Changing an antibody against RlpA

The surface this antibody Fv covers on RlpA, a bacterial endolytic peptidoglycan transglycosylase, is made mostly of loops, with a little strand and helix. It mixes arginines and tyrosines with small glycines and alanines.

Target sequence: MKRCFLPLLLVSLLAGCAGSNMTGSGTGATERGNATYYAQRYGGRLTASGERLDLSAMTAAHRTLPFGTRVRVTRQDTGRQVTVRINDRGPYGRGRIIDLTPAAARRIGLIQAGVAPVSIEVVGQR

Starting antibody: VH: DVQLQQSGAELVRPGASVKLSCKASGYTFTKLIVHWVKQTPVHGLEWIGAILTDNGYSAYSQKFKGKATKTADKSSSTAYMELRSLTSEDSAVYYCTISNIDDDLSDYWGQGTLVTVSS VL: DIVMTQSPKSMSMSVGERVTLSCKASENVFIFLSWYQQKPEQSPKLLIYGISNRFTGVPDRFTGSGSATDFTLTLSSVQAEDLADYYCGQDFNPPETFGAGTKLELK

In silico complex, binder last:
Amino acid sequence: MKRCFLPLLLVSLLAGCAGSNMTGSGTGATERGNATYYAQRYGGRLTASGERLDLSAMTAAHRTLPFGTRVRVTRQDTGRQVTVRINDRGPYGRGRIIDLTPAAARRIGLIQAGVAPVSIEVVGQR
Amino acid sequence: DVQLQQSGAELVRPGASVKLSCKASGYTFTKLIVHWVKQTPVHGLEWIGAILTDNGYSAYSQKFKGKATKTADKSSSTAYMELRSLTSEDSAVYYCTISNIDDDLSDYWGQGTLVTVSS
Amino acid sequence: DIVMTQSPKSMSMSVGERVTLSCKASENVFIFLSWYQQKPEQSPKLLIYGISNRFTGVPDRFTGSGSATDFTLTLSSVQAEDLADYYCGQDFNPPETFGAGTKLELK
Repeated sequence: MKRCFLPLLLVSLLAGCAGSNMTGSGTGATERGNATYYAQRYGGRLTASGERLDLSAMTAAHRTLPFGTRVRVTRQDTGRQVTVRINDRGPYGRGRIIDLTPAAARRIGLIQAGVAPVSIEVVGQR
Repeated sequence: DVQLQQSGAELVRPGASVKLSCKASGYTFTKLIVHWVKQTPVHGLEWIGAILTDNGYSAYSQKFKGKATKTADKSSSTAYMELRSLTSEDSAVYYCTISNIDDDLSDYWGQGTLVTVSS
Repeated sequence: DIVMTQSPKSMSMSVGERVTLSCKASENVFIFLSWYQQKPEQSPKLLIYGISNRFTGVPDRFTGSGSATDFTLTLSSVQAEDLADYYCGQDFNPPETFGAGTKLELK
């Protein structure tokens, strides 16, 4: 299997698809990578979309997806899912493709884990 | 191999601005995330922020908001950081370093740019 | 912001001695802890990522350990070429932050 994600316990050496890439476009497009979440102290800051960050909303940051895009986030290790709307840019750290609000992260048990492998699937546009 | 070539040392007066450059080669520029790091003897390494080279969106450490502005020019594969309203506290070595969207385990740093702010 | 506290600020050692450097985070950083080495007049170089994984080409005398908020870099037998500043850093949540560094000097 091509190593697109290895920030954690493994030595990362990749051929071809080294990072995360969105496969397809529009509804049904998918991407694999790691998810993290916003720290509580960032509530109320302006997001890249111009909205204030509401840590209780089902929203997320993504590097490239248009604002308003809805994605289903599935933890690959547990199968738990949450659907979020993209309203911010990032994450900027290594190996991560999406930052969730704490509310969304709780839905998939991410608060305790800190980081988890996910797939994201575009399920709509605003 | 990715190579990051930074612009040369700067000697500037208080109150001026300076624009530092970091030219990337050896990889697709729009797949890089460019980070800027300040280093002084007193404070060590301080993260300034990062820029997504594909769309220009940036994150900044709160300390550097208003001080630093980052941009990226796809046509020249060059990231820039402008420091404004310089004071002696801005005297430092400034590094660019990258994350690669496709390969999250990499360790590429520019050679650093010395900025000296003197009256 | 997550504060990274390193100790000691500096130490002098003889070649062959065991050295232990400490790094403490103000909050849980999970696995997002790295160690960097910086020799005089050089850029920082990644030594350890993910708490304990040696980066490519790093000698096995360097060992990272710890968890949550308390982390350690150990050199089992210091060599002359290990004269450098050592930084820990976290990238769990922005802003990325570094410790103030530990300067390793040889006697």

The structures and effects on binding described here are a prediction model's presumably sensible estimates, and none is measured. Numbering is sequential along each chain. Antibody residues are marked heavy or light, and all others belong to the target. Each step changes the best design so far, called the parent.

What does serine in place of heavy Asp103 do? The design is predicted to bind better and becomes the parent. The aspartate in CDR-H3 rests against Ala18, whereas serine has no lasting contact, and light Phe92 trades Gly114 for Thr36. These small shifts do not explain the gain.

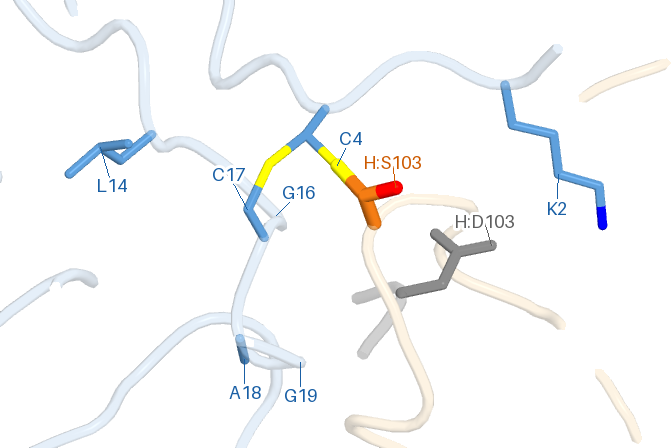
Serine in place of heavy Asp103 near target Ala18 and Gly19, with the old side chain gray, the new one orange and target residues blue. Each close-up shows one of several predicted models, with close polar atoms joined by dashes; the description keeps to bonds found in a majority of the models.

How does tryptophan in place of heavy Tyr57 fare? It scores below the parent. The tyrosine in CDR-H2 lies against Ala48, Phe67 and Arg89. Tryptophan adds a hydrogen bond to Tyr92 but loses Phe67, while light Phe92 leaves Thr36. The larger ring probably fits this patch less well.

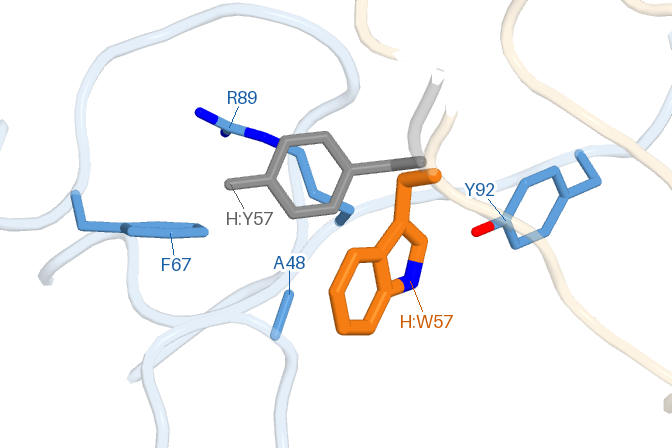
Tryptophan in place of heavy Tyr57, with target Ala48, Phe67, Arg89 and Tyr92.

What follows from leucine in place of heavy Ser103, glycine in place of heavy Ser106 and arginine in place of light Phe30? Predicted binding is much weaker, and the complex cannot be placed reliably. In the parent, heavy Ser106 bonds to Arg94 through its backbone, and light Phe30 covers Tyr37, Ala113 and Gly114. A charge may suit that nonpolar patch poorly, but any of the changes could be responsible.

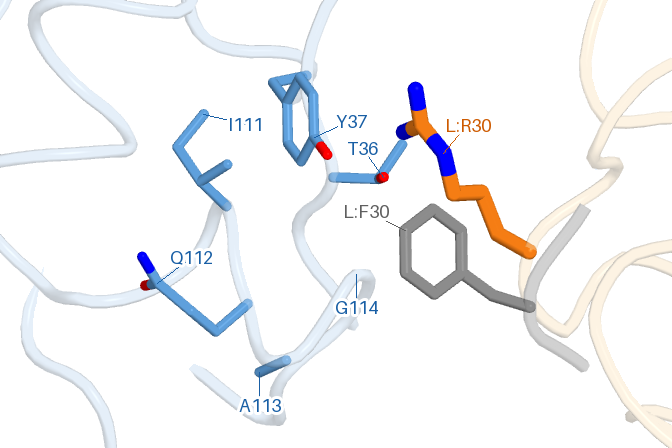
Arginine in place of light Phe30, with target Tyr37, Ala113 and Gly114.

What about valine in place of heavy Asn100? It is predicted to be harmless but brings no gain, so the parent stays. Asparagine only grazes Arg63 and valine makes no regular contact, suggesting that this side chain contributes little.

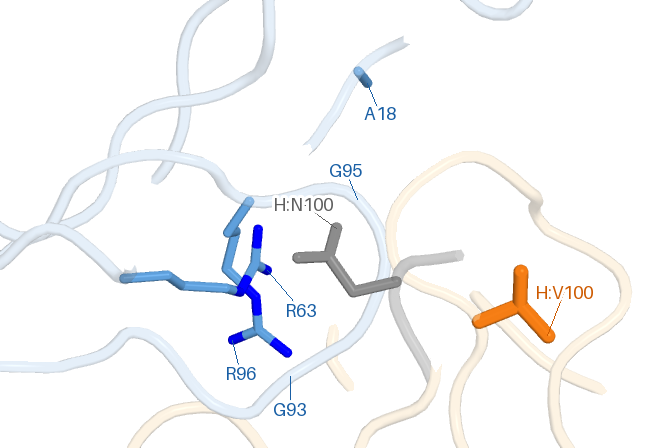
Valine in place of heavy Asn100, near target Arg63.

What happens with tyrosine in place of heavy Leu52? The design scores far below the parent and yields no trustworthy binding arrangement. Leucine in CDR-H2 sits against Arg63 and Tyr92, where a longer, rigid ring may be hard to accommodate.

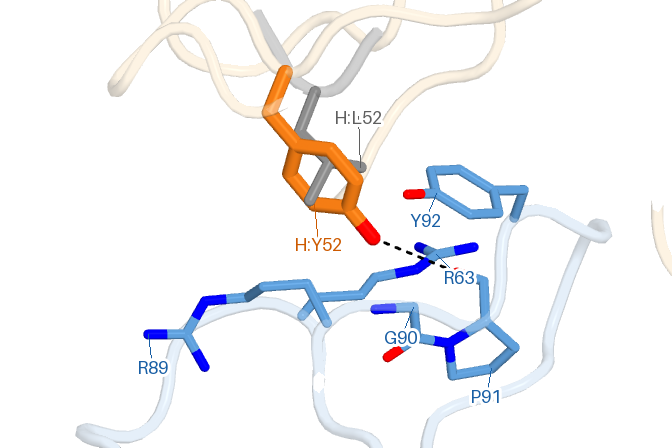
Tyrosine in place of heavy Leu52, with target Arg63 and Tyr92.

How do glutamate in place of heavy Asp102, valine in place of light Ile31 and arginine in place of light Asn53 work together? Predicted binding is stronger, and all three are carried forward. Heavy 102 loses its faint touch on Gly19, light 31 loosens its contact with Val115, and light 53 has no consistent partner before or after. The contacts offer no explanation, and no single change can take the credit.

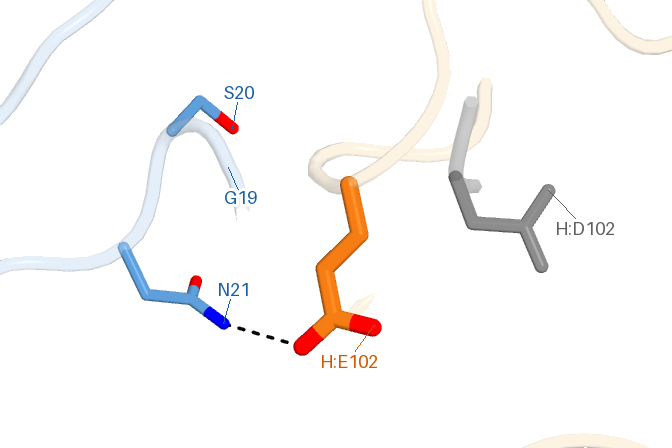
Glutamate in place of heavy Asp102, near target Gly19, Ser20 and Asn21.

What does tyrosine in place of heavy Leu52 do in this new parent? It is predicted to bind far more weakly. Here leucine touches Arg63, Arg89 and Tyr92. Tyrosine gives up Arg89, reaches Gly90 and hydrogen bonds to the backbone of Pro91. Its poor showing in both parents suggests that a compact side chain matters more here than an added bond.

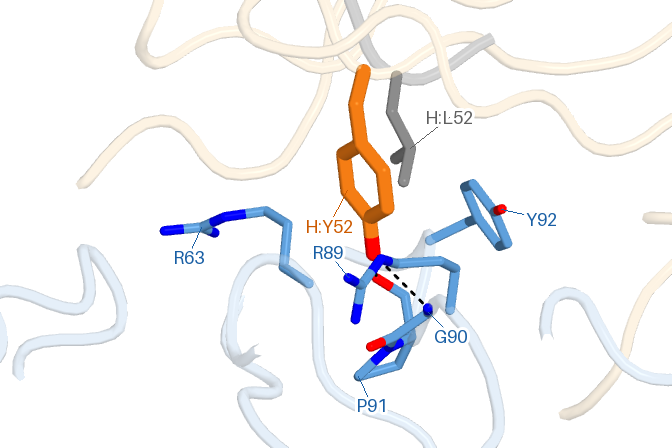
Tyrosine in place of heavy Leu52, with target Arg63, Arg89, Gly90, Pro91 and Tyr92.

And tyrosine in place of heavy Ser99? This change is predicted to be helpful and is kept. Serine in CDR-H3 touches only Arg94, while tyrosine lies along Gly93 and Arg94 and hydrogen bonds to the backbone of Gly95. Heavy Asp107 also gains a salt bridge with Arg94, and the backbone of light Pro94 bonds to Arg41. Glycines leave the target's backbone exposed, which plausibly suits a flat ring with a polar tip.

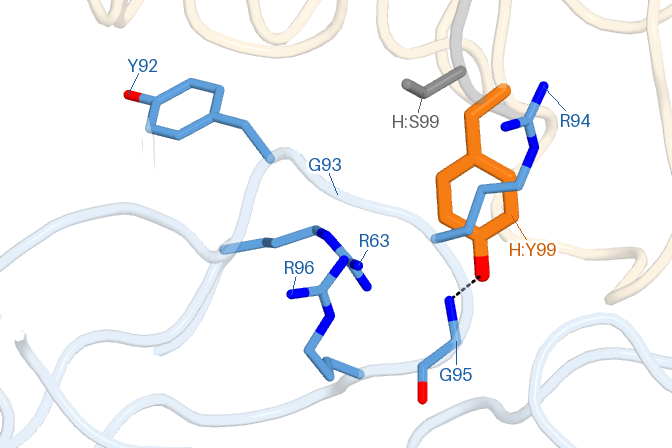
Tyrosine in place of heavy Ser99, with target Gly93, Arg94 and Gly95.

What comes of leucine in place of heavy Tyr57, valine in place of heavy Ala59 and phenylalanine in place of light Pro94? The design is predicted to bind much worse. Leucine keeps Arg89 but loses Ala48 and Phe67, and valine touches Tyr92 as alanine does. Phenylalanine retains the backbone bonds to Arg41 and Tyr42 but leans on Tyr92 instead of Tyr42. Its neighbors, light Phe92 and Asn93, lose their packing with Tyr37 and Ala39. Contacts gained elsewhere apparently do not compensate, though the blame cannot be divided.

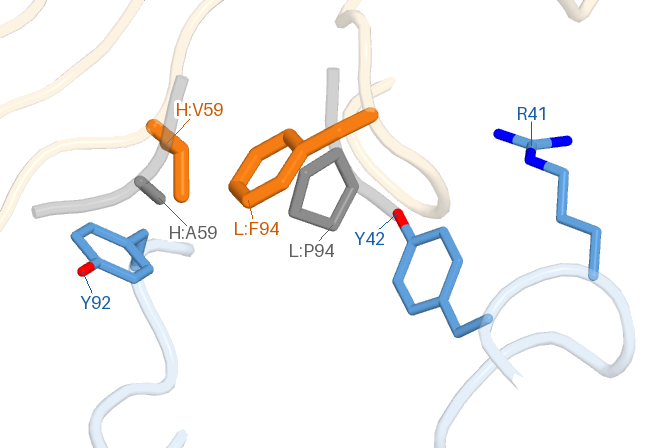
Phenylalanine in place of light Pro94 and valine in place of heavy Ala59, with target Arg41, Tyr42 and Tyr92.

How does the design respond to proline in place of heavy Ile33 and phenylalanine in place of light Tyr49? It scores well below the parent. Proline in CDR-H1 still meets Arg63 and Tyr92, and the framework position light 49 loses a marginal touch on Ala15. The antibody shifts, light Asp91 gains a salt bridge with Arg94, and light Phe92 leaves Tyr37. Proline may distort the backbone, but its effect is not isolated.

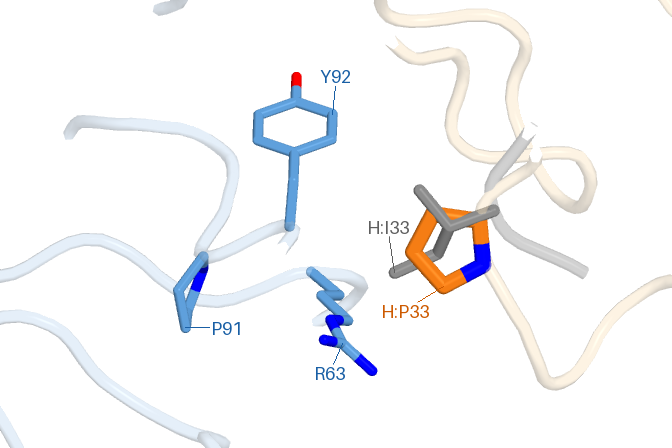
Proline in place of heavy Ile33, with target Arg63 and Tyr92.

What about proline in place of heavy Ile51, lysine in place of light Arg53 and leucine in place of light Pro94? Together they are predicted to be very harmful. Heavy 51 newly touches Tyr92, light 53 loses faint contacts around Ser12, and light 94 lets go of Tyr42. The antibody moves and forms new bonds with Arg89 and Ala48, but heavy Leu52 leaves Arg63 and Tyr92, and heavy His35 loses its bond to the Tyr92 backbone. That disrupted grip probably outweighs the gains.

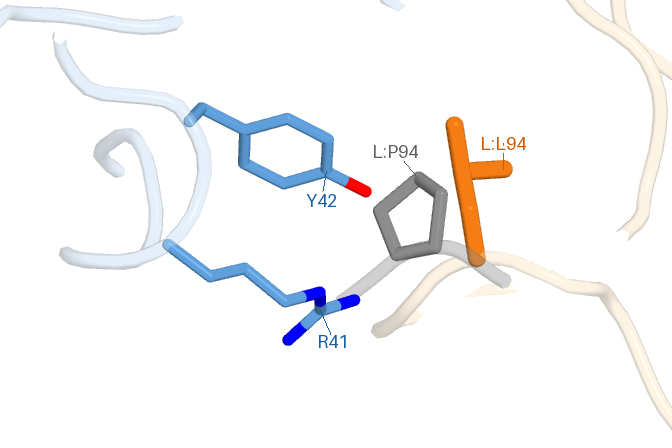
Leucine in place of light Pro94, with target Arg41 and Tyr42.

What results from glycine in place of heavy Ile33, asparagine in place of light Arg53 and tryptophan in place of light Asp91? Predicted binding is far weaker, with no dependable model of the complex. Glycine removes the side chain that meets Arg63 and Tyr92, and tryptophan cannot make the aspartate's salt bridge with Arg96. Either loss could matter, while light Arg53 only brushes the target.

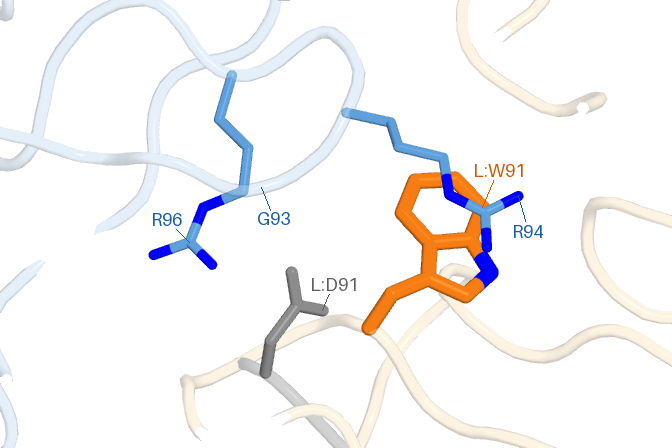
Tryptophan in place of light Asp91, with target Arg94 and Arg96.

How does lysine in place of light Pro94 fare on its own? It is predicted to bind worse. Lysine preserves the backbone bonds to Arg41 and Tyr42 and the packing against Tyr42, yet light Phe92 loses its backbone bond to Arg96. Proline's rigidity may hold CDR-L3 in shape, which would also fit the results with phenylalanine and leucine here.

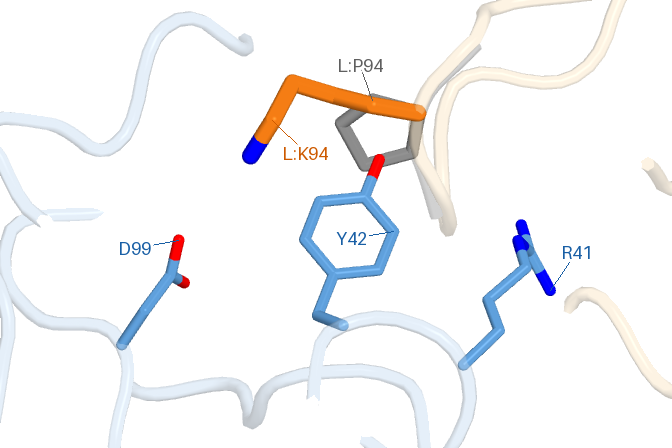
Lysine in place of light Pro94, with target Arg41 and Tyr42.

What do tyrosine in place of heavy His35 and phenylalanine in place of heavy Leu105 bring? The design is predicted to bind more tightly and becomes the parent. Tyrosine keeps histidine's bond to the Tyr92 backbone and adds contact with Arg94. Phenylalanine also settles against Arg94, whereas leucine only skims Ala15. Light Asp91 and Glu96 gain salt bridges with Arg94, and heavy Lys31 bonds to Asn21, though heavy Tyr99 leaves Gly93. Aromatic rings pair well with arginine, so enclosing Arg94 is a likely reason, but the two changes are not tested separately.

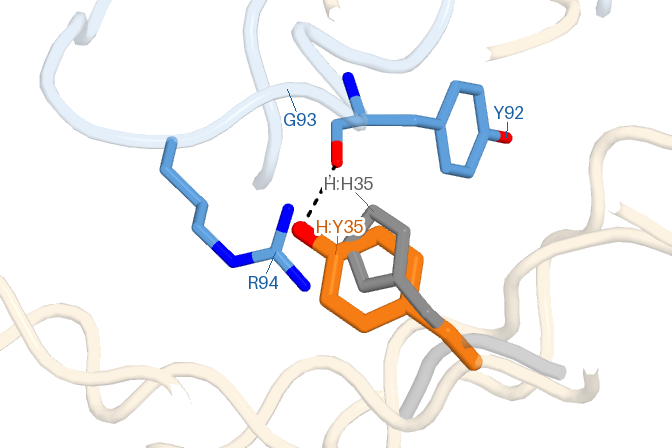
Tyrosine in place of heavy His35, with target Tyr92, Gly93 and Arg94.

What is the effect of methionine in place of heavy Tyr99, aspartate in place of heavy Glu102 and leucine in place of light Phe30? The design scores below the parent. Methionine keeps Arg94 but loses the bond to Gly95, and heavy 102 stays at the fringe near Asn21. Leucine swaps Ala113 for Tyr37, and light Asn93 stops packing against Ala39. The missing rings may be responsible, although the changes cannot be separated.

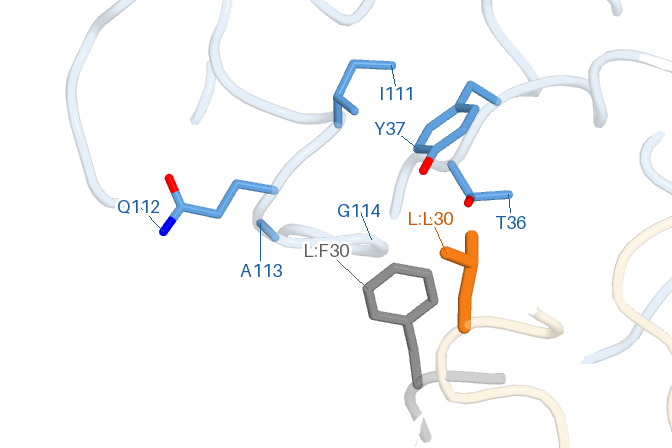
Leucine in place of light Phe30, with target Tyr37, Ala113 and Gly114.

The best design overall carries heavy Tyr35, Tyr99, Glu102, Ser103 and Phe105, with light Val31 and Arg53. It is predicted to bind far better than the start, and its interface is modelled with confidence.

Final antibody: VH: DVQLQQSGAELVRPGASVKLSCKASGYTFTKLIVYWVKQTPVHGLEWIGAILTDNGYSAYSQKFKGKATKTADKSSSTAYMELRSLTSEDSAVYYCTIYNIESDFSDYWGQGTLVTVSS VL: DIVMTQSPKSMSMSVGERVTLSCKASENVFVFLSWYQQKPEQSPKLLIYGISRRFTGVPDRFTGSGSATDFTLTLSSVQAEDLADYYCGQDFNPPETFGAGTKLELK

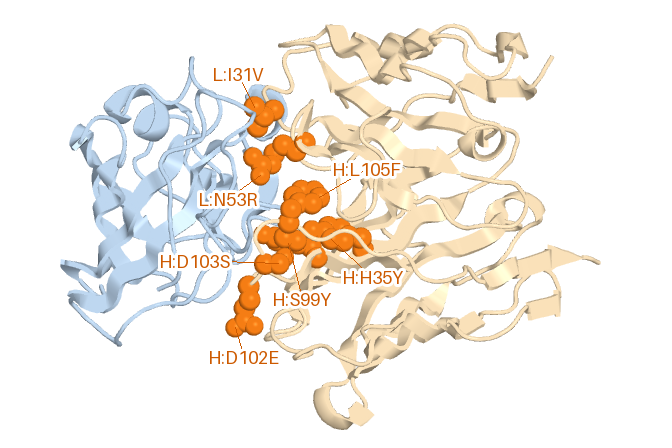
The final complex, with the target pale blue, the antibody pale orange and side chains that differ from the start as orange spheres.

The predictions favor surrounding the target's Arg94 with aromatic rings at heavy 35, 99 and 105 and acidic side chains at heavy 107, light 91 and light 96. Tyrosines at heavy 35 and 99 also reach the target's backbone, and light Asp91 pairs with Arg96. Around Arg63 and Tyr92, they favor keeping the aliphatic heavy Ile33 and Leu52, with heavy Tyr57 against Phe67 and Arg89. Light Phe30 covers Ala113 and Gly114, and light Pro94 appears to steady the loop beside Tyr42.

They disfavor tyrosine at heavy 52, tryptophan at heavy 57 and lysine at light 94. New prolines at heavy 33 or 51 and the loss of light Phe30 or Asp91 also call for caution, though that evidence comes only from combined changes.